Researcher: The target is a DUF5318 domain-containing protein: MLATVDYTLAKRALLNDVRTGMTSWTDVCDAHPELMRAAKHVGESSRRDCPVCSKTKLRLVTYVYGDGLREENGRVWPLDVGLSMAADRPGSWCYVVEVCVECQWNHLSEAFVARAV

The starting antibody Fv, with heavy (HC) and light (LC) chains each numbered sequentially, is: VH: DVQLQESGPSLVKPSQTLSLTCSVTGDSVTRNLWSWIRKFPGNRLEYMGYVAAFDLTGYNPSLKSRISITRDTSKNQYYLDLNSVTTEDTATYYCANFLLKYWGQGTLVTVSA VL: DIVLTQSPATLSVTPGNSVSLSCRASQSIIANFHWYQQKSHESPRLLIKYTSELESGIPSRFSGSGSGTDFTLSINSVETEDFGMYFCQQSDPGTVTFGGGTKLEIK

Predicted complex (target, then binder):
């Protein structure tokens, strides 16, 4: 069973601030270089266009945090692998980040907590 | 051995920004979720928020846009900024890691004119 | 938000007796339910993680149980060092909340 948090409302609010000039687009298109490498090399394709530049489809990068993960804690995985790892470790947090490899937009998309079966 | 230590001012005036530093040893701020928690007079605990890999954050909705949690990986530190404080922000502030297993010793911040 | 309601607010006990502390959640907790102890002038100390897993170094007289919305911390044969505050805490994604606490004091 999964508890899921959806960041769509937070994303819409941030994009509205960019559209109205309250926040610069360069302040939201600031993906960390390691996140950019992860998005390019281990990220999953999605069907969603980048909401800032519209030049490419967003990549999804999954992070898993949990007790007992040690060196694997906070590492990046493909979504299906990350969900499987979280399911094997009750209480692990699985964060999905959307990334644009063209303009460096990045935002939380979802977060999950999984429990043992 | 993970150790966390809070530092910053013990007195802040209303309407100012409260700024605290957590210094981390024994782990890297790049690898975990790093949290701020506060304890009010009367022993009530409030989770304030976290910063995680790639500067991802999650904040307590009650703190809305007043809070910012950031990190400096070169110094192995992370920070709390709480804007526009009032006397109701008087509390002992703690930094802590994922699962809130390792806590700093806490620092009392008083908001008073 | 998930509200955690602890009862009783204060629990007076003679050392050697056993007690149970209750925490009720406003919504079901999936996995991340934990218990903390805080003594005067100390930082909180993790006692029980994931409802029932005893943290390393915590005496076996402490135990946790429960599921869904109802959780219990039990202390068998309370010792004088056990007096202080006890907090339940949940860490589901998007929200992290603490209970209001139960003060365990000598009768």
């Amino acid at each position: 069973m999964l508890a899921t948090v959806d960041y769509t409302l937070a994303k819409r609010a941030l994009l509205n601030d960019v559209r109205t000039g309250m926040t610069s687009w360069t302040d939201v298109c600031d993906a960390h270089p390691e996140l950019m490498r992860a998005a390019k090399h281990v990220g999953e394709s999605s069907r969603r266009d980048c909401p800032v530049c519209s030049k490419t489809k967003l990549r999804l990068v999954t992070y898993v945090y949990g007790d007992g993960l040690r060196e694997e804690n906070g590492r990046v995985w493909p979504l299906d692998v990350g969900l499987s790892m979280a399911a094997d470790r009750p209480g692990s947090w699985c964060y999905v980040v959307e990334v644009c490899v063209e303009c460096q937009w990045n935002h939380l998309s979802e977060a999950f907590v999984a429990r043992a079966v | 051995d993970v150790q966390l230590q809070e530092s910053g001012p013990s007195l802040v005036k209303p309407s100012q920004t409260l700024s605290l530093t957590c210094s981390v040893t024994g782990d890297s701020v790049t690898r975990n979720l790093w949290s701020w928690i506060r304890k009010f007079p009367g022993n009530r605990l409030e989770y304030m928020g976290y910063v995680a890999a790639f500067d991802l954050t999650g904040y307590n909705p009650s703190l809305k846009s007043r809070i910012s949690i950031t990190r400096d990986t070169s110094k192995n530190q992370y920070y709390l900024d709480l804007n526009s404080v009032t006397t109701e922000d008087t509390a002992t502030y703690y930094c802590a890691n994922f699962l809130l297993k390792y806590w700093g010793q806490g620092t009392l911040v008083t908001v008073s004119a | 938000d998930i509200v955690l309601t602890q009862s009783p607010a204060t629990l007076s006990v003679t050392p050697g007796n056993s007690v149970s502390l209750s925490c009720r959640a406003s919504q079901s907790i999936i996995a991340n339910f934990h218990w903390y102890q805080q003594k005067s002038h100390e930082s909180p100390r993790l006692l029980i993680k994931y409802t029932s897993e005893l943290e390393s170094g915590i005496p076996s007289r402490f135990s946790g149980s429960g599921s869904g919305t109802d959780f219990t911390l039990s202390i068998n044969s309370v010792e004088t060092e056990d007096f202080g505050m006890y907090f339940c805490q949940q860490s589901d994604p998007g929200t992290v909340t603490f209970g209001g606490g139960t003060k365990l004091e000598i009768k």

Modeller: All structures and binding outcomes here are computational estimates, and none has been measured.

Researcher: The first trial pairs HC R31Y with LC P93A. HC R31 grazes target Y65, E71, N73 and G74, while LC P93 rests against target V5, A111, F112 and V113. What does the pair do to predicted affinity?

Modeller: Lowers it. The variant has no reliable placement on the target. Losing proline's rigidity may loosen CDR-L3, but either mutation could be responsible.

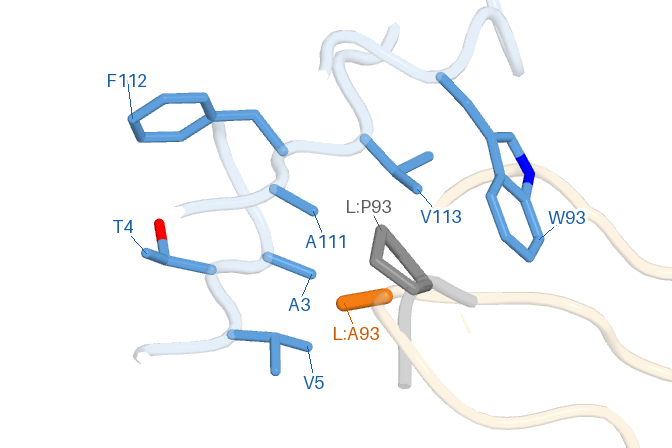
LC P93A overlaid on the earlier pose, with the old side chain gray, the new one orange and target residues, including V5, A111, F112 and V113, blue. Each close-up shows one of several predicted models, with close polar atoms joined by dashes; the discussion ignores those that don't recur across predictions.

Researcher: HC L33I changes a CDR-H1 leucine lying against target Y65 and W93. Would skipping it mean missing a better binder?

Modeller: No, predicted binding declines, and the docking becomes uncertain. Isoleucine is similarly hydrophobic but branches nearer the backbone, which may fit these aromatic rings less well.

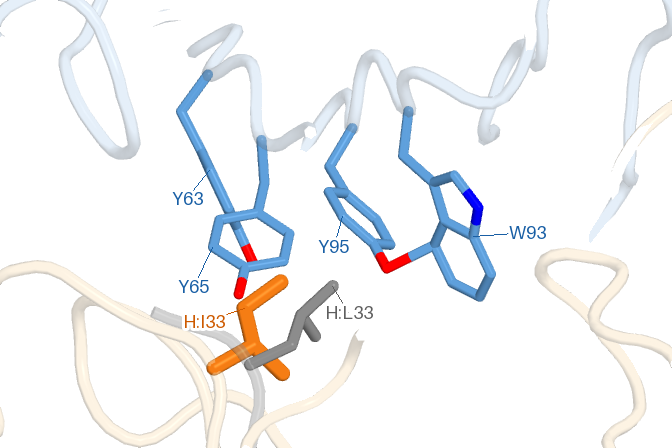
HC L33I beside target Y63, Y65, W93 and Y95.

Researcher: LC Y50N replaces a CDR-L2 tyrosine that leans on target D67. Predict which way affinity shifts.

Modeller: Downward; affinity is expected to drop. No dependable binding geometry emerges. Asparagine probably cannot replace the ring's broad contact surface.

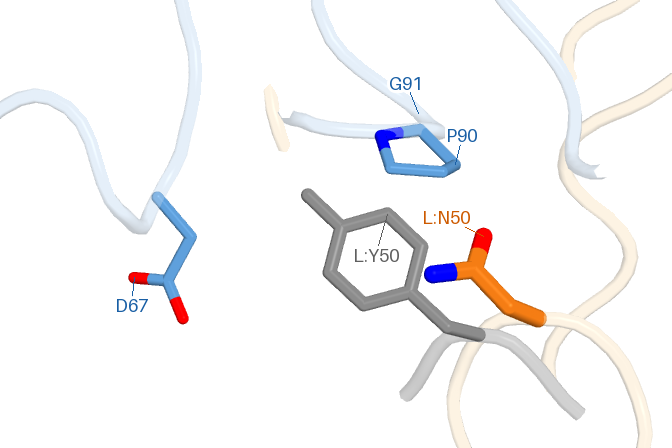
LC Y50N near target D67, P90 and G91.

Researcher: Next is HC D55L with LC G94D. The CDR-H2 aspartate has no lasting target contact, and the CDR-L3 glycine just brushes target V5. What is the predicted binding consequence?

Modeller: Improvement. This becomes the parent sequence. HC L55 meets target H32, and LC D94 hydrogen-bonds to target Y7. Target G66 trades contact with HC F98 for HC L99, HC F54 leaves target H32, and LC S91 loses its backbone hydrogen bond to target W93. Added hydrophobic contact or the new polar bond could explain the gain.

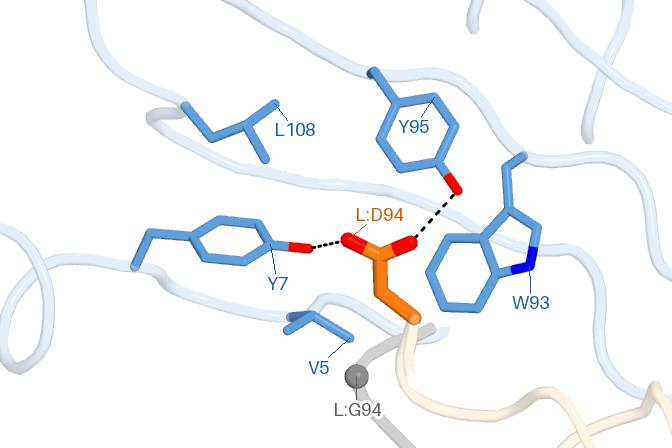
LC G94D with target V5, Y7 and W93.

Researcher: HC N32 in CDR-H1 hydrogen-bonds to target N73. Is HC N32D expected to hold on as well as the parent sequence?

Modeller: Yes, about as well in the prediction, and it is not carried forward. The aspartate only skims target Y65 and N73, and HC F54 loses contact with target V76. That hydrogen bond seems dispensable.

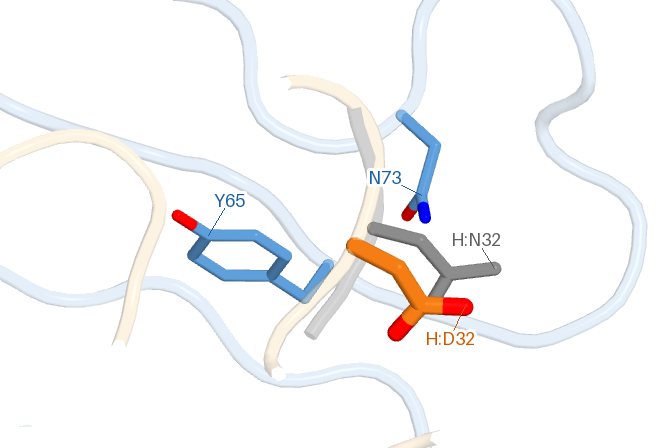
HC N32D beside target Y65 and N73.

Researcher: LC I30 in CDR-L1 contacts target A3, V113 and R115, while LC D92 in CDR-L3 grazes target W93. Tell me what LC I30V/D92S does to predicted affinity.

Modeller: Raises it, so both mutations join the parent sequence. LC V30 sits against target L2 and R115, and LC S92 lightly touches target W93 and V113. HC Y50 gains contact with target W93 and a hydrogen bond to target Y95, and HC A53 meets target Y63. Meanwhile, HC F54 loses target L35 and V76, and HC L55 loses target H32. The smaller side chains may let the Fv settle onto the aromatic strands, though neither mutation can be credited alone.

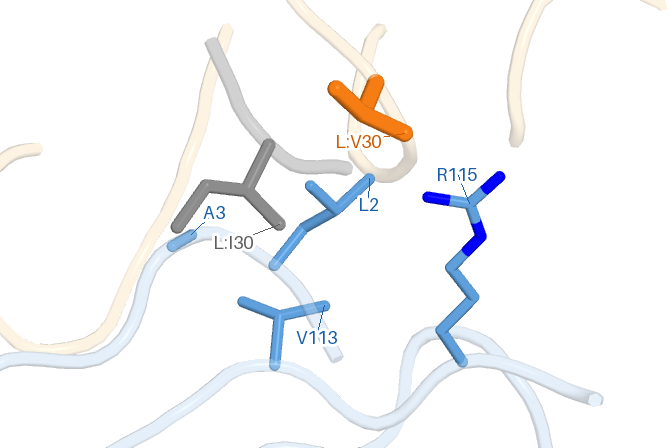
LC I30V among target L2, A3, V113 and R115.

Researcher: LC P93 now nestles against target W93, Y95, A111 and F112. If I drop LC P93T from the panel, do I miss a better binder?

Modeller: No, modelled binding weakens. The antibody adopts a different pose, with the threonine just reaching target D6 and L9. Proline probably supplies both a loop shape and a nonpolar surface suited to its patch.

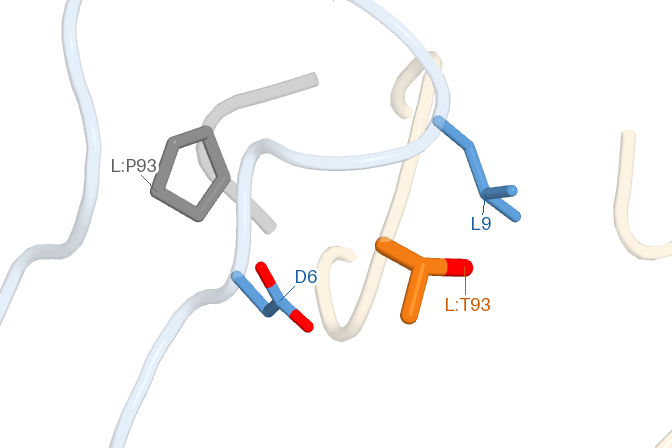
LC P93T near target D6 and L9, with the old binder overlaid on the new pose.

Researcher: HC F98Y comes with LC S91N. The CDR-H3 phenylalanine lies against target Y65, G66 and W93, and the CDR-L3 serine brushes target W93 and V113. In which direction does predicted affinity move?

Modeller: Downward. HC Y98 keeps those contacts and adds hydrogen bonds to the backbone of target Y65 and G91. LC N91 rests on target W93, and LC P93 gains target V113. However, HC L56 loses target Y95, and LC N32 loses its hydrogen bond to the target G91 backbone. The new bonds may not repay those losses and the cost of burying polar groups, but the mutations' effects cannot be separated.

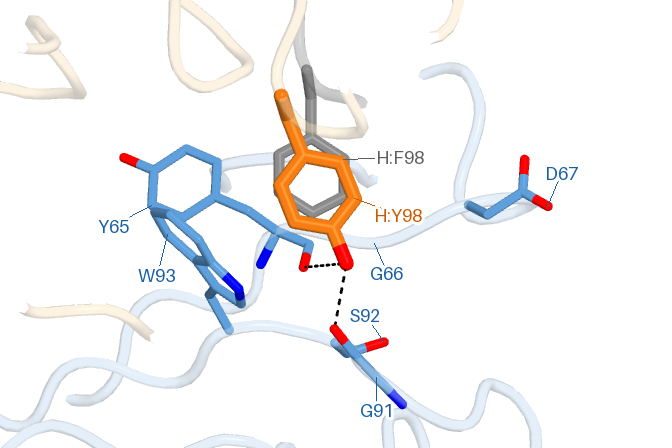
HC F98Y with target Y65, G66, G91 and W93.

Researcher: HC L33V returns to the leucine touching target Y65 and W93. Sum up the predicted effect on binding.

Modeller: A large decline, with no trustworthy pose. Valine branches early, like isoleucine, and is also smaller, so it may fall short of the rings.

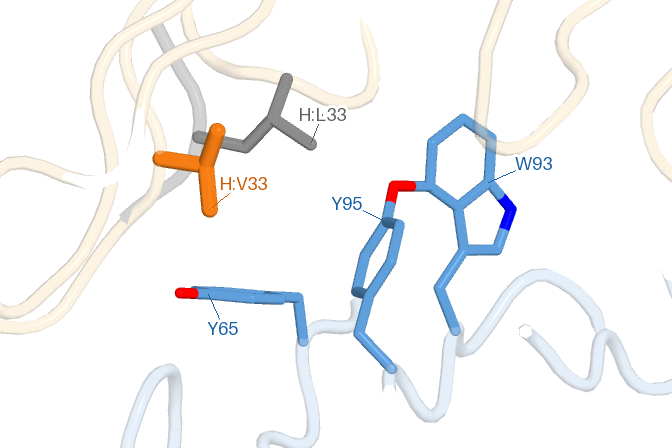
HC L33V beside target Y65, W93 and Y95.

Researcher: HC L33F puts a ring at that same contact with target Y65 and W93. Does it hold on as well as the parent sequence?

Modeller: No, it is predicted to hold far less well. The pose shifts, and the phenylalanine touches target Y65 and Y95. HC F54 regains target L35, but HC Y50 loses its contact with target W93 and hydrogen bond to target Y95, and HC N32 loses its bond to target N73. The extra bulk probably displaces the surrounding interface.

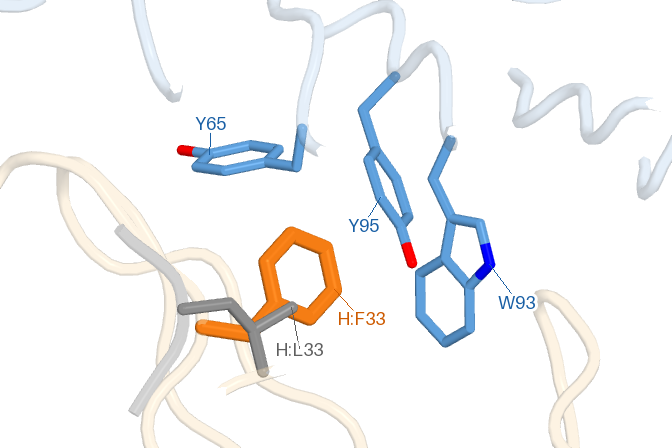
HC L33F with target Y65, W93 and Y95.

Researcher: HC L33W/Y50L changes that leucine along with the CDR-H2 tyrosine that contacts target W93 and Y95 and hydrogen-bonds to the latter. What happens to computed affinity?

Modeller: It falls sharply, and the complex cannot be modelled with confidence. Tryptophan may crowd the site, and leucine cannot make tyrosine's side-chain hydrogen bond. Either could contribute.

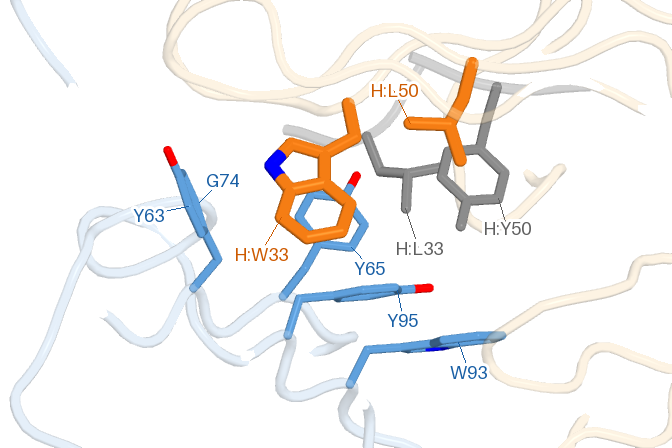
HC L33W/Y50L among target Y63, Y65, W93 and Y95.

Researcher: Now HC A53P with LC F33Y. The CDR-H2 alanine touches target Y63, and its backbone hydrogen-bonds to target Y65. The CDR-L1 phenylalanine makes no consistent contact. Would omitting this variant cost me a better binder?

Modeller: No, predicted binding is much worse, without a clear docking arrangement. Proline lacks a backbone NH and could distort CDR-H2, while the added hydroxyl might disturb packing within the light chain.

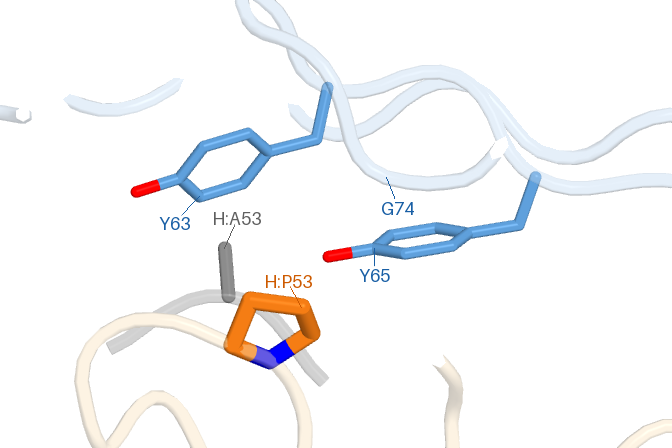
HC A53P near target Y63, Y65 and G74.

Researcher: LC Y50 now rests on target G91, and LC P93 on target W93, Y95, A111 and F112. Predict the direction of the affinity shift for LC Y50D/P93D.

Modeller: Steeply downward in the prediction, leaving the binding mode unresolved. Carboxylates are probably costly to bury at these contacts, and uncharged replacements already fare poorly at both positions.

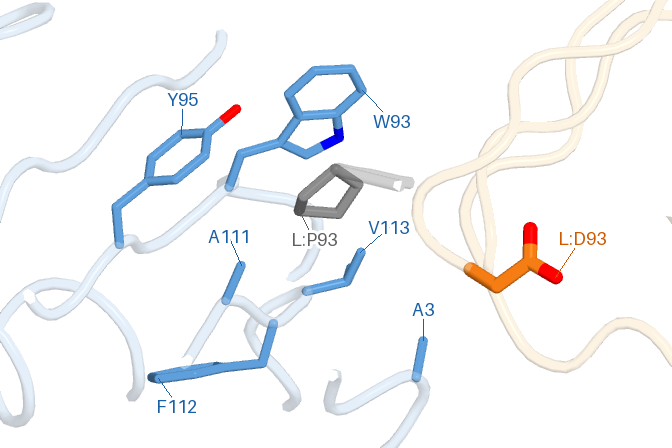
LC P93D overlaid on the earlier pose, beside target W93, Y95, A111 and F112.

Researcher: HC T57I alters a CDR-H2 threonine with no persistent target contact. Briefly, what is the predicted binding consequence?

Modeller: A large improvement, making this the parent sequence. The isoleucine has no stable target contact either. Elsewhere, HC F54 regains target L35, HC L55 reaches target H107, and the HC R31 backbone replaces HC N32 in hydrogen-bonding to target N73. HC A53 loses its contact with target Y63 and its bond to target Y65. The loop may rearrange favorably, but the contacts do not explain so large a gain.

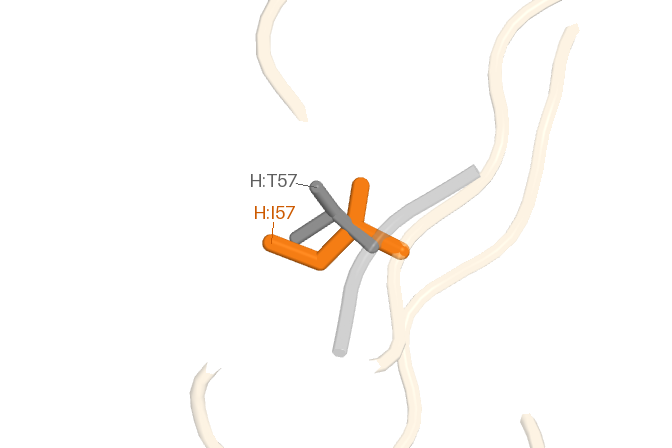
HC T57I, with no target residue close enough to draw.

Researcher: HC Y50 still contacts target W93 and Y95, hydrogen-bonding to the latter, while HC A53 only grazes target Y65. Does HC Y50H/A53K hold on as well?

Modeller: Yes, predicted binding is about the same, so the parent sequence stays. HC H50 keeps the target W93 contact and Y95 hydrogen bond. HC K53 forms a salt bridge with target E34 and touches target Y63. Those gains may offset the smaller ring's reduced packing.

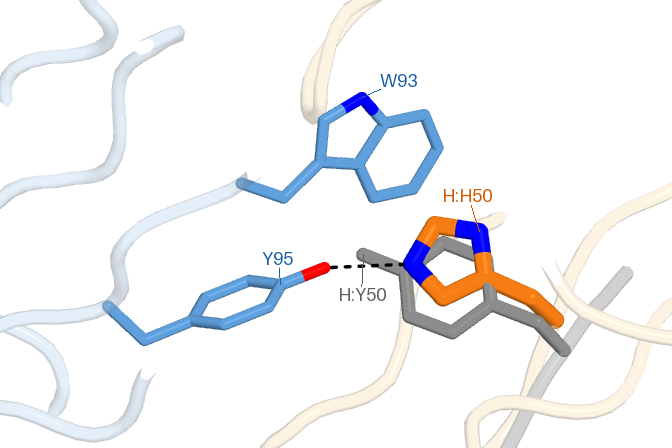
HC Y50H beside target W93 and Y95.

Researcher: Which design is best overall?

Modeller: The one carrying HC D55L/T57I and LC I30V/D92S/G94D. It has a confidently modelled interface and is predicted to bind far better than the start: VH: DVQLQESGPSLVKPSQTLSLTCSVTGDSVTRNLWSWIRKFPGNRLEYMGYVAAFLLIGYNPSLKSRISITRDTSKNQYYLDLNSVTTEDTATYYCANFLLKYWGQGTLVTVSA VL: DIVLTQSPATLSVTPGNSVSLSCRASQSIVANFHWYQQKSHESPRLLIKYTSELESGIPSRFSGSGSGTDFTLSINSVETEDFGMYFCQQSSPDTVTFGGGTKLEIK

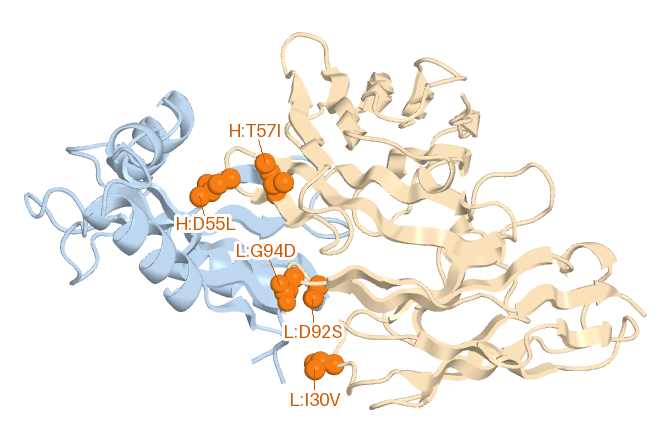
The final complex, with the target pale blue, the binder pale orange and side chains that differ from the start as orange spheres.

Researcher: What does this target want from a binder?

Modeller: The predictions favor closely fitted nonpolar contacts on its aromatic strand residues Y63, Y65, W93 and Y95. That means leucine at HC 33, proline at LC 93 and probably a hydrogen-bonding ring at HC 50, supported by HC L56 and HC F98. Hydrophobic HC F54 reaches the target helix at E34 and L35, and HC L55 covers target V97, H107 and L108. Tyrosine is favored at LC 50 against target G91, while HC K101 and LC K49 form salt bridges with target D67. Isoleucine is favored at HC 57, apparently indirectly.

The predictions argue against changing the size or branching of HC L33, or putting small polar or acidic residues at LC 50 and LC 93. Proline at HC 53 is suspect, though it appears only alongside another mutation. Extra hydrogen bonds or salt bridges do not by themselves ensure better predicted binding.